# Side-chain replacements in a nanobody directed at a RelE/ParE family toxin

An arginine near the start of the target chain stood out at the binding site, where acidic and nonpolar side chains of the starting nanobody (VHH) gathered around it. The target was a bacterial RelE/ParE family toxin from a type II toxin-antitoxin system. Every structure and binding outcome described here came from computation, not experiment.

Target sequence: MYRIKILPQAQKDLDRLQGKIFNAAKDEIVRLANNPRPYGALKLTNEDGYRVRIGSYRLLYRIDDKAKEVFIYRLKHRKEAYR

Starting nanobody: QVQLVESGGGLVQAGGSLRLSCAASGRTSSIDLMGWYRQAPGKQRELVAAIAPRDFAVYGDFVKGRFTISRGNAKNTVYLQMNSLSVEDTAVYYCAAEEDTGVIVIILPEEEVDYWGQGTQVTVSS

Modelled complex:
């Protein structure tokens, strides 16, 4: 398993969510512990990281395969995820 | 300093249910990530479940939806509801905790555990 660390800004991003989308975000984050590169994950070209879709949001994270760690650094609405 | 005390272990028939409790005492405000490990005779200790802030829950593969970890109203108590028990679940169950690291961590590796309970025996008879 990969150790998941949710960085402070991502914690704030997550705290703005409620209900169904919040639970979907939690489920996806837990899935990354077992597979940090699931189907639908996209390696970002303009920064060191990956993204996955959670409804209208994008979860942005980094992978350290050597340490077996995943760093969740943002959870952004799709309109803002790639600026 | 934190002490973890497990309770609720015992003897149960296969197919039955059991609820474990772990109470933390002492400087518990530094504890965010708590969970359960188990060790059967002759086996290595293995993660059963962990619960982190915002109710992130992670389970060992062998759990297969049978167990549920939860936190009490105050964050210093965690529970493990164990359903559909089988003889393979016979083990000593240990409460485990990691100190707050400044970020939310949702996986509790054995080497990162800061505090262990004394363990509570669970025995499942056929």
């Amino acid at each position: 398993m990969y150790r998941i660390k949710i960085l402070p800004q991502a914690q704030k991003d997550l705290d703005r969510l409620q209900g169904k989308i919040f639970n979907a975000a939690k489920d996806e984050i837990v899935r990354l512990a077992n597979n940090p590169r699931p189907y639908g994950a996209l390696k970002l070209t303009n920064e060191d990281g990956y993204r996955v879709r959670i409804g209208s949001y994008r979860l942005l994270y980094r992978i350290d395969d050597k340490a077996k760690e995943v760093f969740i650094y943002r959870l952004k609405h799709r309109k803002e995820a790639y600026r | 300093q934190v002490q973890l005390v497990e309770s609720g272990g015992g003897l149960v028939q296969a197919g039955g249910s059991l609820r474990l409790s772990c109470a933390a005492s002492g400087r518990t405000s530094s504890i965010d990530l708590m969970g359960w490990y188990r060790q059967a005779p002759g086996k290595q200790r293995e993660l059963v479940a962990a619960i982190a802030p915002r109710d992130f829950a992670v389970y060992g593969d062998f759990v297969k939806g049978r167990f549920t970890i939860s936190r009490g109203n105050a964050k210093n108590t965690v529970y493990l509801q164990m359903n559909s028990l089988s003889v393979e679940d016979t083990a000593v169950y240990y409460c485990a905790a990691e100190e707050d690291t400044g970020v939310i961590v949702i996986i509790l590796p054995e080497e990162e555990v800061d505090y262990w309970g004394q363990g509570t025996q669970v025995t499942v008879s056929s």

Residues were numbered sequentially along each chain, without an antibody numbering scheme. In the starting model, the binder's CDR3 ran along the target strand bearing that arginine, Arg3. Binder Ile104 and Ile106 made backbone-to-backbone hydrogen bonds with target Ile6 and Ile4, respectively, and binder Glu98 formed a salt bridge with Arg3. From CDR2, Arg54 paired with target Asp15, while Phe56 lay against target Ile6, Leu14, Lys26 and Ile29.

Each mutant was made from, and compared with, the best design so far, termed the incumbent.

## 1. I104T

I104T probably left the binder holding the target less tightly, according to the prediction. In CDR3, Ile104 had packed against target Ile6 and Gln11. Threonine kept the backbone hydrogen bond and the packing with Ile6, but exchanged the packing on Gln11 for a hydrogen bond. The new polar bond, which would compete with water, apparently did not repay the loss of nonpolar surface. Ile104 was retained.

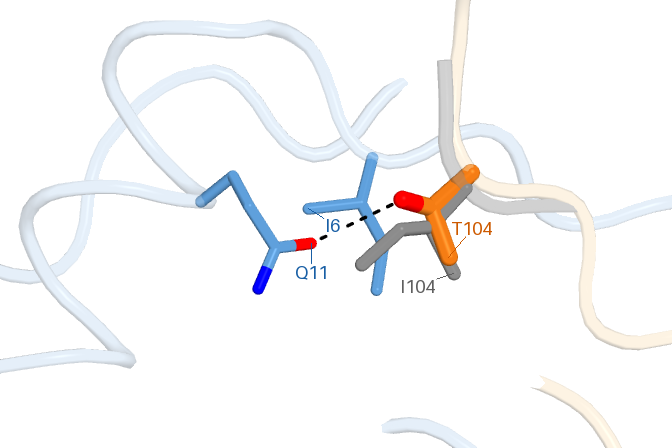
I104T beside target Ile6 and Gln11, with the old side chain in gray, the new one in orange and target residues in blue. These views use one predicted model apiece and draw its polar contacts as dashes; the text follows the consensus of the predictions, so the two can differ.

## 2. V105D

Carrying V105D, the binder was predicted to bind the target less readily. Val105 of CDR3 had rested on target Arg3, whereas aspartate only grazed target Ile4 and Lys5. The salt bridge to Arg3 passed from binder Glu98 to Glu112, and binder Ile107 lost contact with target Ala33. Aspartate generally suits extended strands poorly, which may have unsettled this segment despite the positive charges nearby. The replacement was dropped.

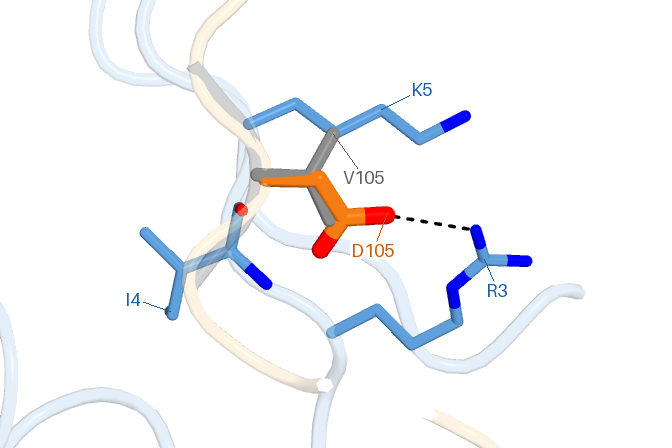
V105D with target Arg3, Ile4 and Lys5.

## 3. F56V

The F56V mutant was computed to be a far looser binder than the incumbent. The Phe56 ring in CDR2 had spanned Ile6 on the target's strand and Leu14, Lys26 and Ile29 on its helices. With valine, the nanobody could not be placed reliably on the target, so no new contacts could be assigned. Valine was presumably too short to cover this largely nonpolar patch, and Phe56 stayed.

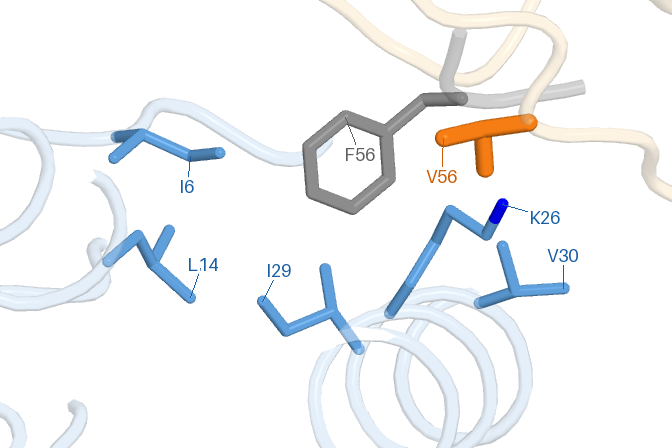
F56V among target Ile6, Leu14, Lys26, Ile29 and Val30.

## 4. V105T

In the model, V105T left the binder gripping the target more tightly. Threonine packed against target Arg3 just as valine had, so the contacts did not explain the gain. One reading was that threonine preserved valine's compact, beta-branched shape, which favors an extended backbone, while its hydroxyl better suited the polar surroundings. This mutant became the incumbent.

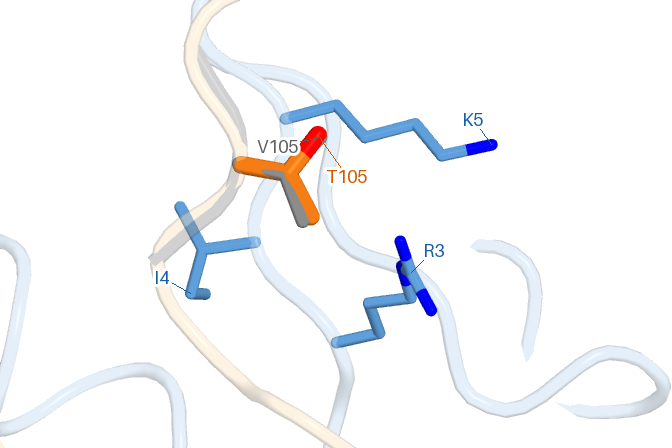
V105T next to target Arg3, Ile4 and Lys5.

## 5. V58W

With V58W, the binder was expected to engage the target less readily. In the incumbent, Val58 of CDR2 touched Val30 on a target helix. Tryptophan gave up that contact and lay against target Met1 instead. The large indole may have fitted poorly beside the helix, and a potentially mobile chain terminus may have offered little in return. Val58 was kept.

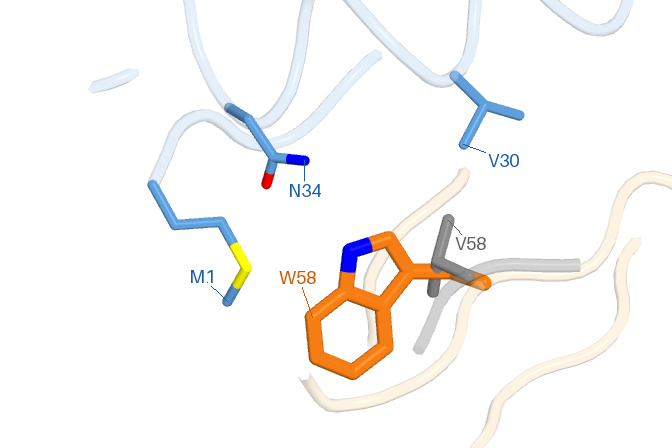
V58W near target Met1, Val30 and Asn34.

## 6. I106L and P109E

The double mutant I106L and P109E was predicted to bind more tightly than the incumbent. Both positions lay in CDR3. Leu106 kept the backbone hydrogen bond and packing with target Ile4, though it lacked isoleucine's contact with target Val30. Glu109 packed on target Arg3, as proline had.

These contacts did not account for the improvement. Glutamate could have complemented the arginine's charge, although no salt bridge appeared between them, or leucine could have sat more comfortably. Neither replacement was tested alone, so neither could be credited. Both joined V105T in the new incumbent.

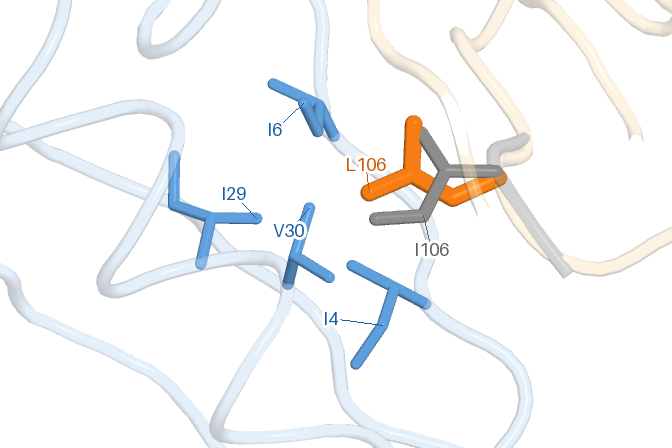
I106L with target Ile4, Ile6, Ile29 and Val30.

## 7. I107L

I107L probably loosened the binder's modelled hold on the target. In the incumbent, Ile107 of CDR3 packed against target Met1, Arg3 and Ala33 and made a backbone hydrogen bond to Arg3. Leucine preserved all but the Ala33 contact. Because the two side chains are isomers, shape was the likely cause: moving the branch away from the beta carbon may have made the extended backbone less favorable. The incumbent stood.

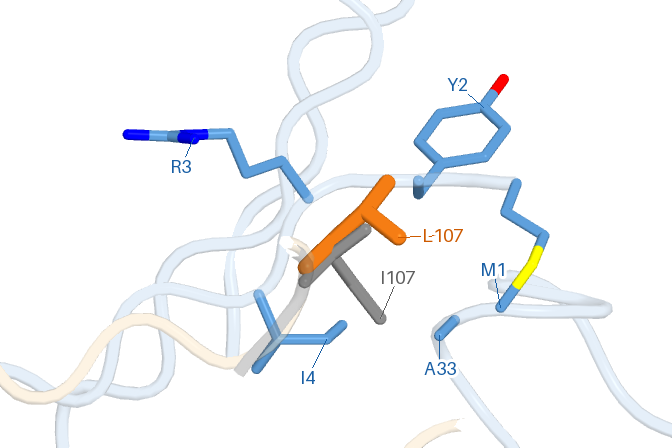
I107L beside target Met1, Tyr2, Arg3, Ile4 and Ala33.

## 8. I107W

Bearing I107W, the binder was computed to bind less readily. Tryptophan maintained the packing on target Met1 and Arg3 and the backbone hydrogen bond, but not the contact with Ala33. Elsewhere, binder Gly102 gained a backbone hydrogen bond to target Gln11. Neither that bond nor the larger ring seemed to compensate for giving up a compact, beta-branched residue, and the replacement was discarded.

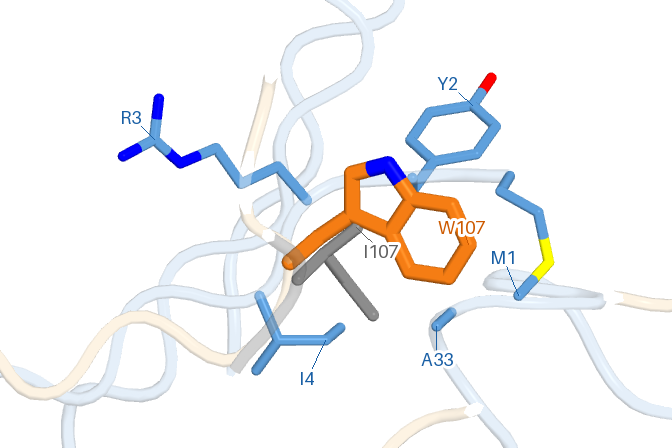
I107W alongside target Met1, Tyr2, Arg3, Ile4 and Ala33.

## 9. V103G

For V103G, predicted binding was much looser than for the incumbent. Val103 of CDR3 had lain against target Lys5 and Leu7, while glycine merely brushed target Ile6 and Gln11. Removing the side chain took away the nonpolar surface that had met the leucine and the lysine. Glycine may also have made the loop more flexible right beside the backbone pairing. Val103 remained.

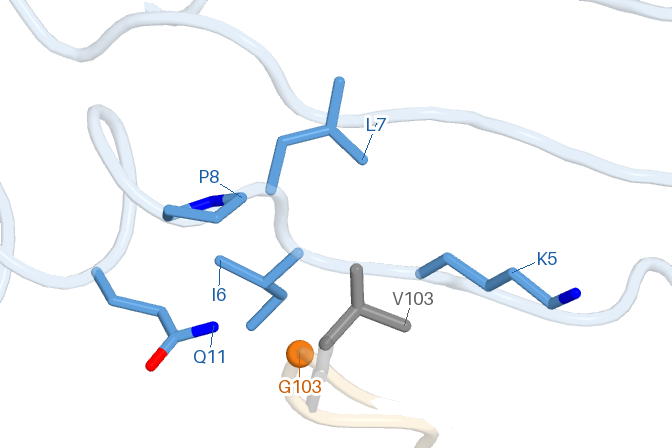
V103G with target Lys5, Ile6, Leu7, Pro8 and Gln11.

## 10. T105E

By prediction, T105E left the binder holding the target far less tightly. Binder Thr105 had packed on target Arg3, but glutamate leaned on target Lys5. Binder Glu98 lost its salt bridge with Arg3, and binder Ile107 lost both its backbone hydrogen bond to Arg3 and its contact with target Ala33. As with aspartate, an acidic residue without beta branching appeared to disturb the arrangement around the arginine. Thr105 was retained.

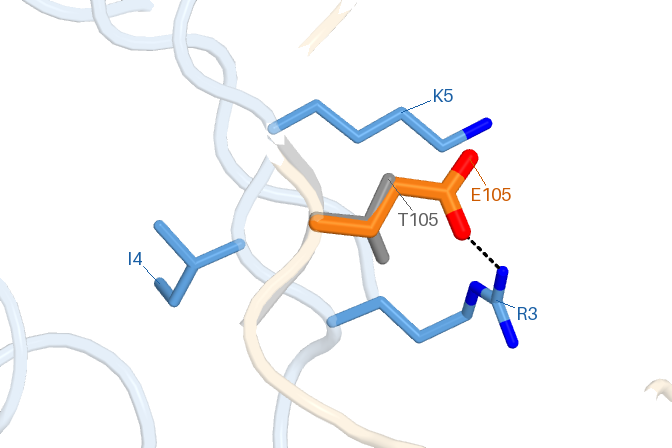
T105E near target Arg3, Ile4 and Lys5.

## 11. L106S

With L106S, the binder was expected to bind far less readily. Binder Leu106 had both packed on target Ile4 and paired with its backbone, and the serine mutant yielded no trustworthy bound arrangement. Serine can in principle form the same backbone bond, so the result suggested that the pairing needed support from a sizeable nonpolar side chain such as leucine or isoleucine. Leu106 was kept.

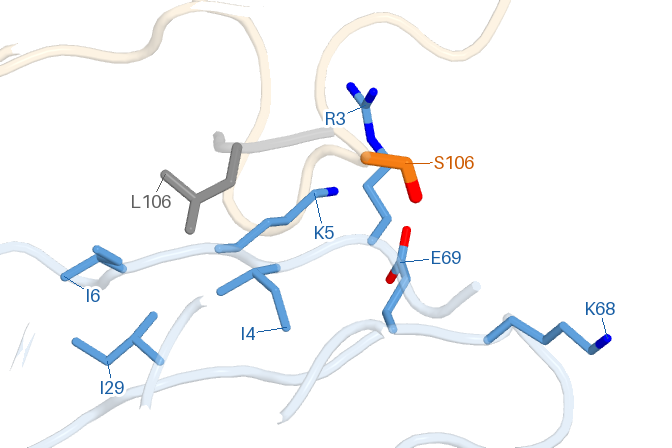
L106S laid onto the earlier design's pose, with target Arg3, Ile4, Lys5, Ile6, Ile29, Lys68 and Glu69.

## 12. A57W and E112W

The mutant combining A57W and E112W was modelled as much looser than the incumbent. In CDR2, Ala57 had scarcely reached target Val30, and tryptophan made only glancing contact with target Lys26 and Val30. In CDR3, Trp112 packed on target Arg3 as glutamate had. Binder Asp55 gained a backbone hydrogen bond to Lys26.

The contacts gave no clear cause for so large a decline. Lost negative charge near Arg3 and poorly buried aromatic bulk were both plausible, but the two replacements could not be separated. Neither was carried forward.

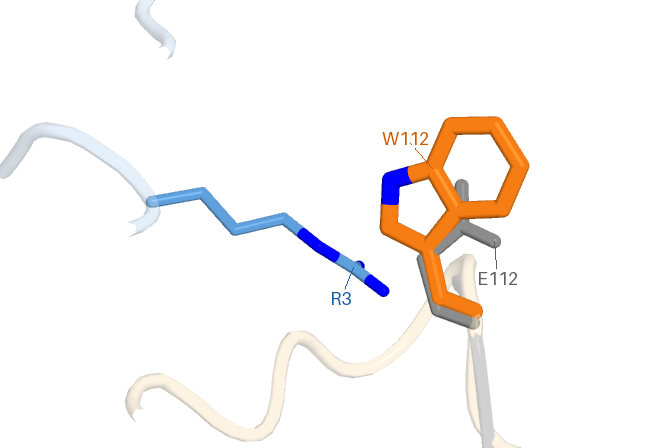
E112W beside target Arg3.

## 13. I107S

I107S most likely left the binder much more weakly attached, as computed. Binder Ile107 had packed against target Met1, Arg3 and Ala33, whereas serine only skimmed Met1, Tyr2 and Arg3. The backbone hydrogen bond to Arg3 also disappeared. A small polar side chain apparently offered too little surface to hold this part of CDR3 against the target. The incumbent was unchanged.

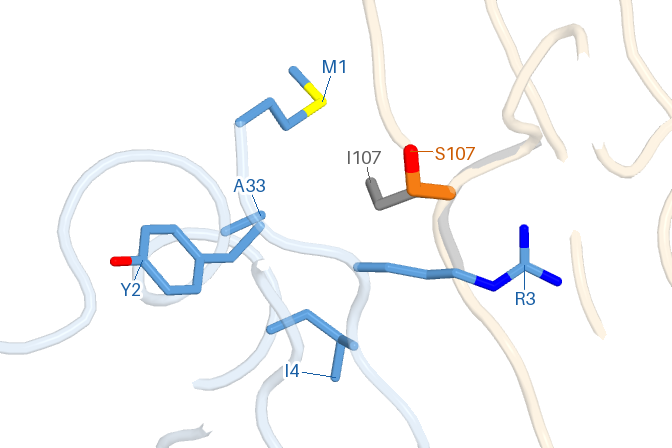
I107S with target Met1, Tyr2, Arg3, Ile4 and Ala33.

## 14. F56R

Carrying F56R, the binder was predicted to engage the target far less readily. Binder Phe56 had been seated on target Ile6, Leu14, Lys26 and Ile29, and no dependable model of the complex emerged with arginine. Although long enough to reach the patch, arginine would have brought a positive charge among nonpolar residues and close to Lys26, which may explain the result. The replacement was rejected.

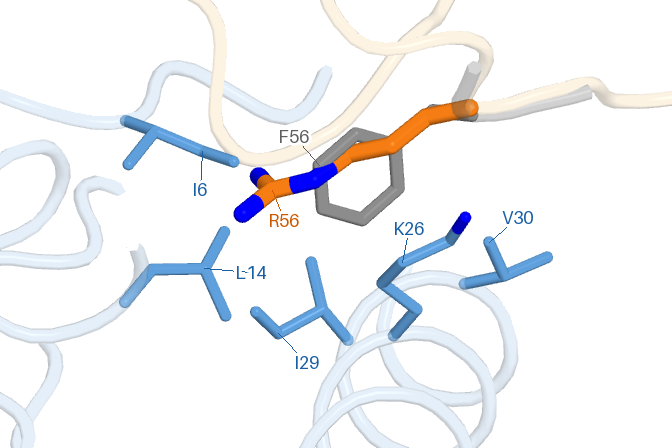
F56R superimposed on the earlier design's pose, with target Ile6, Leu14, Lys26, Ile29 and Val30.

## 15. I107K

The I107K mutant came out far looser than the incumbent in the prediction. Like isoleucine, lysine packed on target Met1 and Arg3 and made the backbone hydrogen bond, lacking only the Ala33 contact. Leucine and tryptophan had shown the same pattern at a smaller cost, so contacts alone did not explain the size of the loss. Repulsion between lysine and target Arg3 was a reasonable inference. Lysine was not adopted.

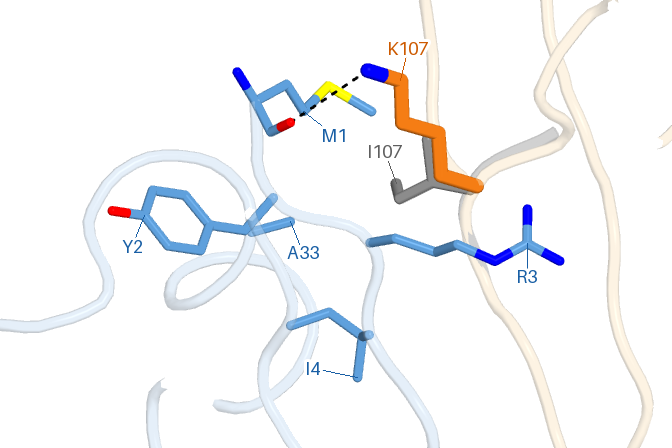
I107K near target Met1, Tyr2, Arg3, Ile4 and Ala33.

## 16. I107V

I107V probably tightened the binder's modelled hold on the target. Valine kept the packing on target Met1 and Arg3 and the backbone hydrogen bond to Arg3. It too lacked isoleucine's contact with target Ala33, so losing that contact could not by itself explain the earlier declines here. The series instead suggested a preference for a nonpolar, beta-branched side chain, with the smaller valine perhaps fitting more easily. This mutant became the incumbent.

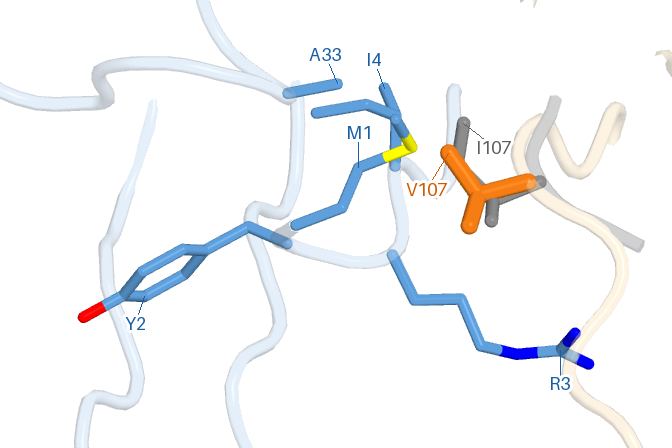
I107V next to target Met1, Tyr2, Arg3, Ile4 and Ala33.

## 17. T105W

With T105W, the binder was computed to bind much less readily. Threonine had packed only on target Arg3, while tryptophan spread across target Arg3, Ile4, Lys5 and Glu69. Meanwhile, binder Phe56 lost contact with target Leu14. The bulky ring may have gained its wider reach by shifting the nanobody on the target, and it also removed the beta branch. Thr105 stayed.

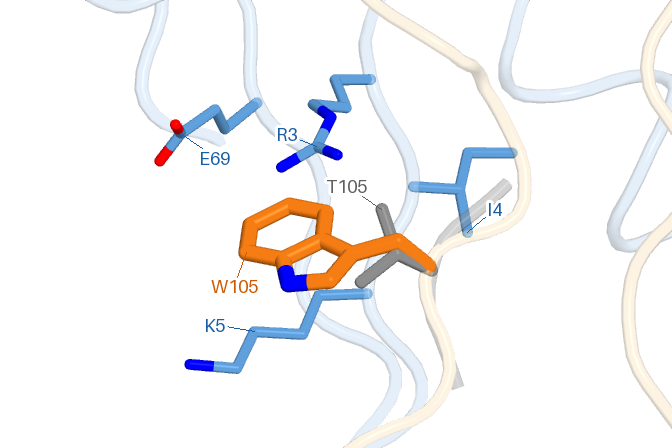
T105W among target Arg3, Ile4, Lys5 and Glu69.

## 18. F56W and E98Q

The mutant pairing F56W with E98Q was predicted to be far looser than the incumbent. Binder Phe56 had covered the nonpolar patch, and Glu98 of CDR3 had formed a salt bridge with target Arg3. The mutant's placement was too uncertain for contacts to be read. Tryptophan may have been too large for the patch, and neutral glutamine cannot form a salt bridge, but either replacement or both could have been responsible. Both were dropped.

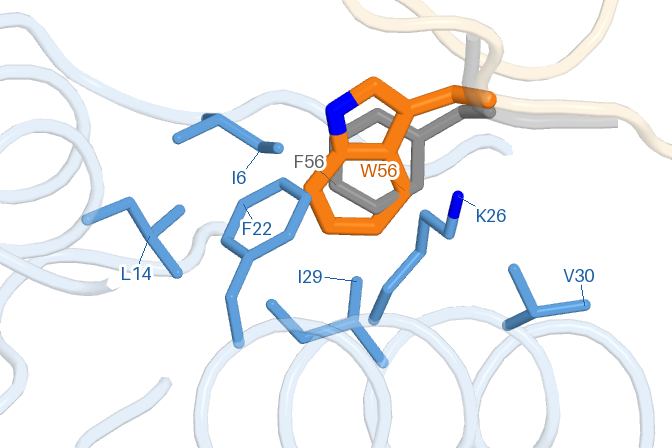
F56W with target Ile6, Leu14, Phe22, Lys26, Ile29 and Val30.

## 19. F56E

F56E was expected to leave the binder holding the target far less tightly. In place of the phenylalanine's packing on target Ile6, Leu14, Lys26 and Ile29, the model offered no credible binding geometry. Burying a carboxylate in this patch would probably have cost more than any attraction to Lys26 could return. Phe56 was retained.

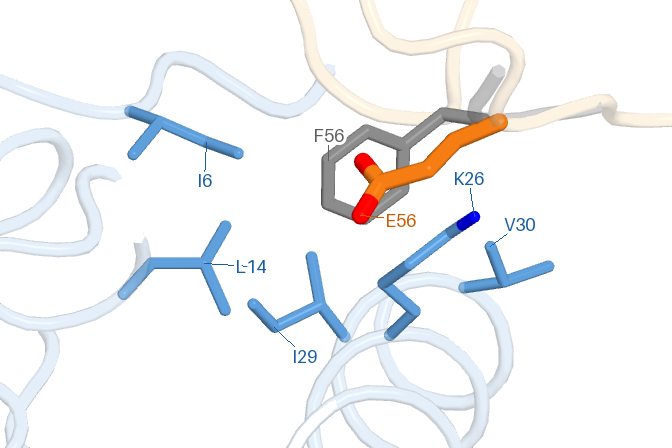
F56E overlaid on the earlier design's pose, with target Ile6, Leu14, Lys26, Ile29 and Val30.

## The final design and the target's preferences

The best design overall was mutant 16, which carried V105T, I106L, I107V and P109E, all in CDR3. Its predicted binding was far better than that of the starting nanobody, and its interface was modelled with confidence.

Final nanobody: QVQLVESGGGLVQAGGSLRLSCAASGRTSSIDLMGWYRQAPGKQRELVAAIAPRDFAVYGDFVKGRFTISRGNAKNTVYLQMNSLSVEDTAVYYCAAEEDTGVITLVLEEEEVDYWGQGTQVTVSS

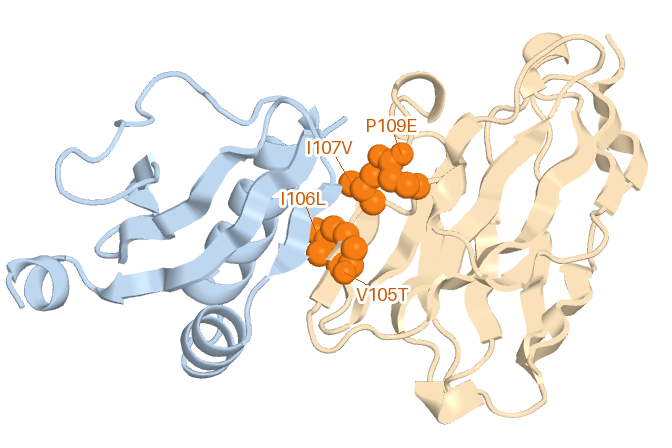
The whole final complex, with the target in pale blue, the binder in pale orange and the side chains that differ from the start as orange spheres.

The predictions favored a CDR3 that paired with the target's strand, binder Ile104 with target Ile6 and binder Leu106 with target Ile4. Both positions did best with substantial nonpolar side chains, and Leu106 also packed on Ile6 in the final model. The flanking binder positions favored compact, beta-branched residues: Val103 against target Lys5 and Leu7, Thr105 against Arg3, and Val107 against Met1 and Arg3. The favored design also surrounded Arg3 with binder Glu98, Glu109 and Glu112. Of these, only Glu98 formed a salt bridge, and their separate contributions were not isolated.

In CDR2, the predictions favored phenylalanine at position 56, against target Ile6, Leu14, Lys26 and Ile29, and valine over tryptophan at position 58. Binder Arg54 kept its salt bridge with target Asp15 but was never varied.

The predictions weighed against smaller or charged residues at binder position 56, glycine at 103, threonine at 104, serine at 106 or 107, acids at 105, and leucine or lysine at 107. Every mutant that introduced tryptophan also fared worse, even when it added contacts. Overall, the models favored side chains that fitted closely and supported the backbone pairing over those that simply reached more of the target.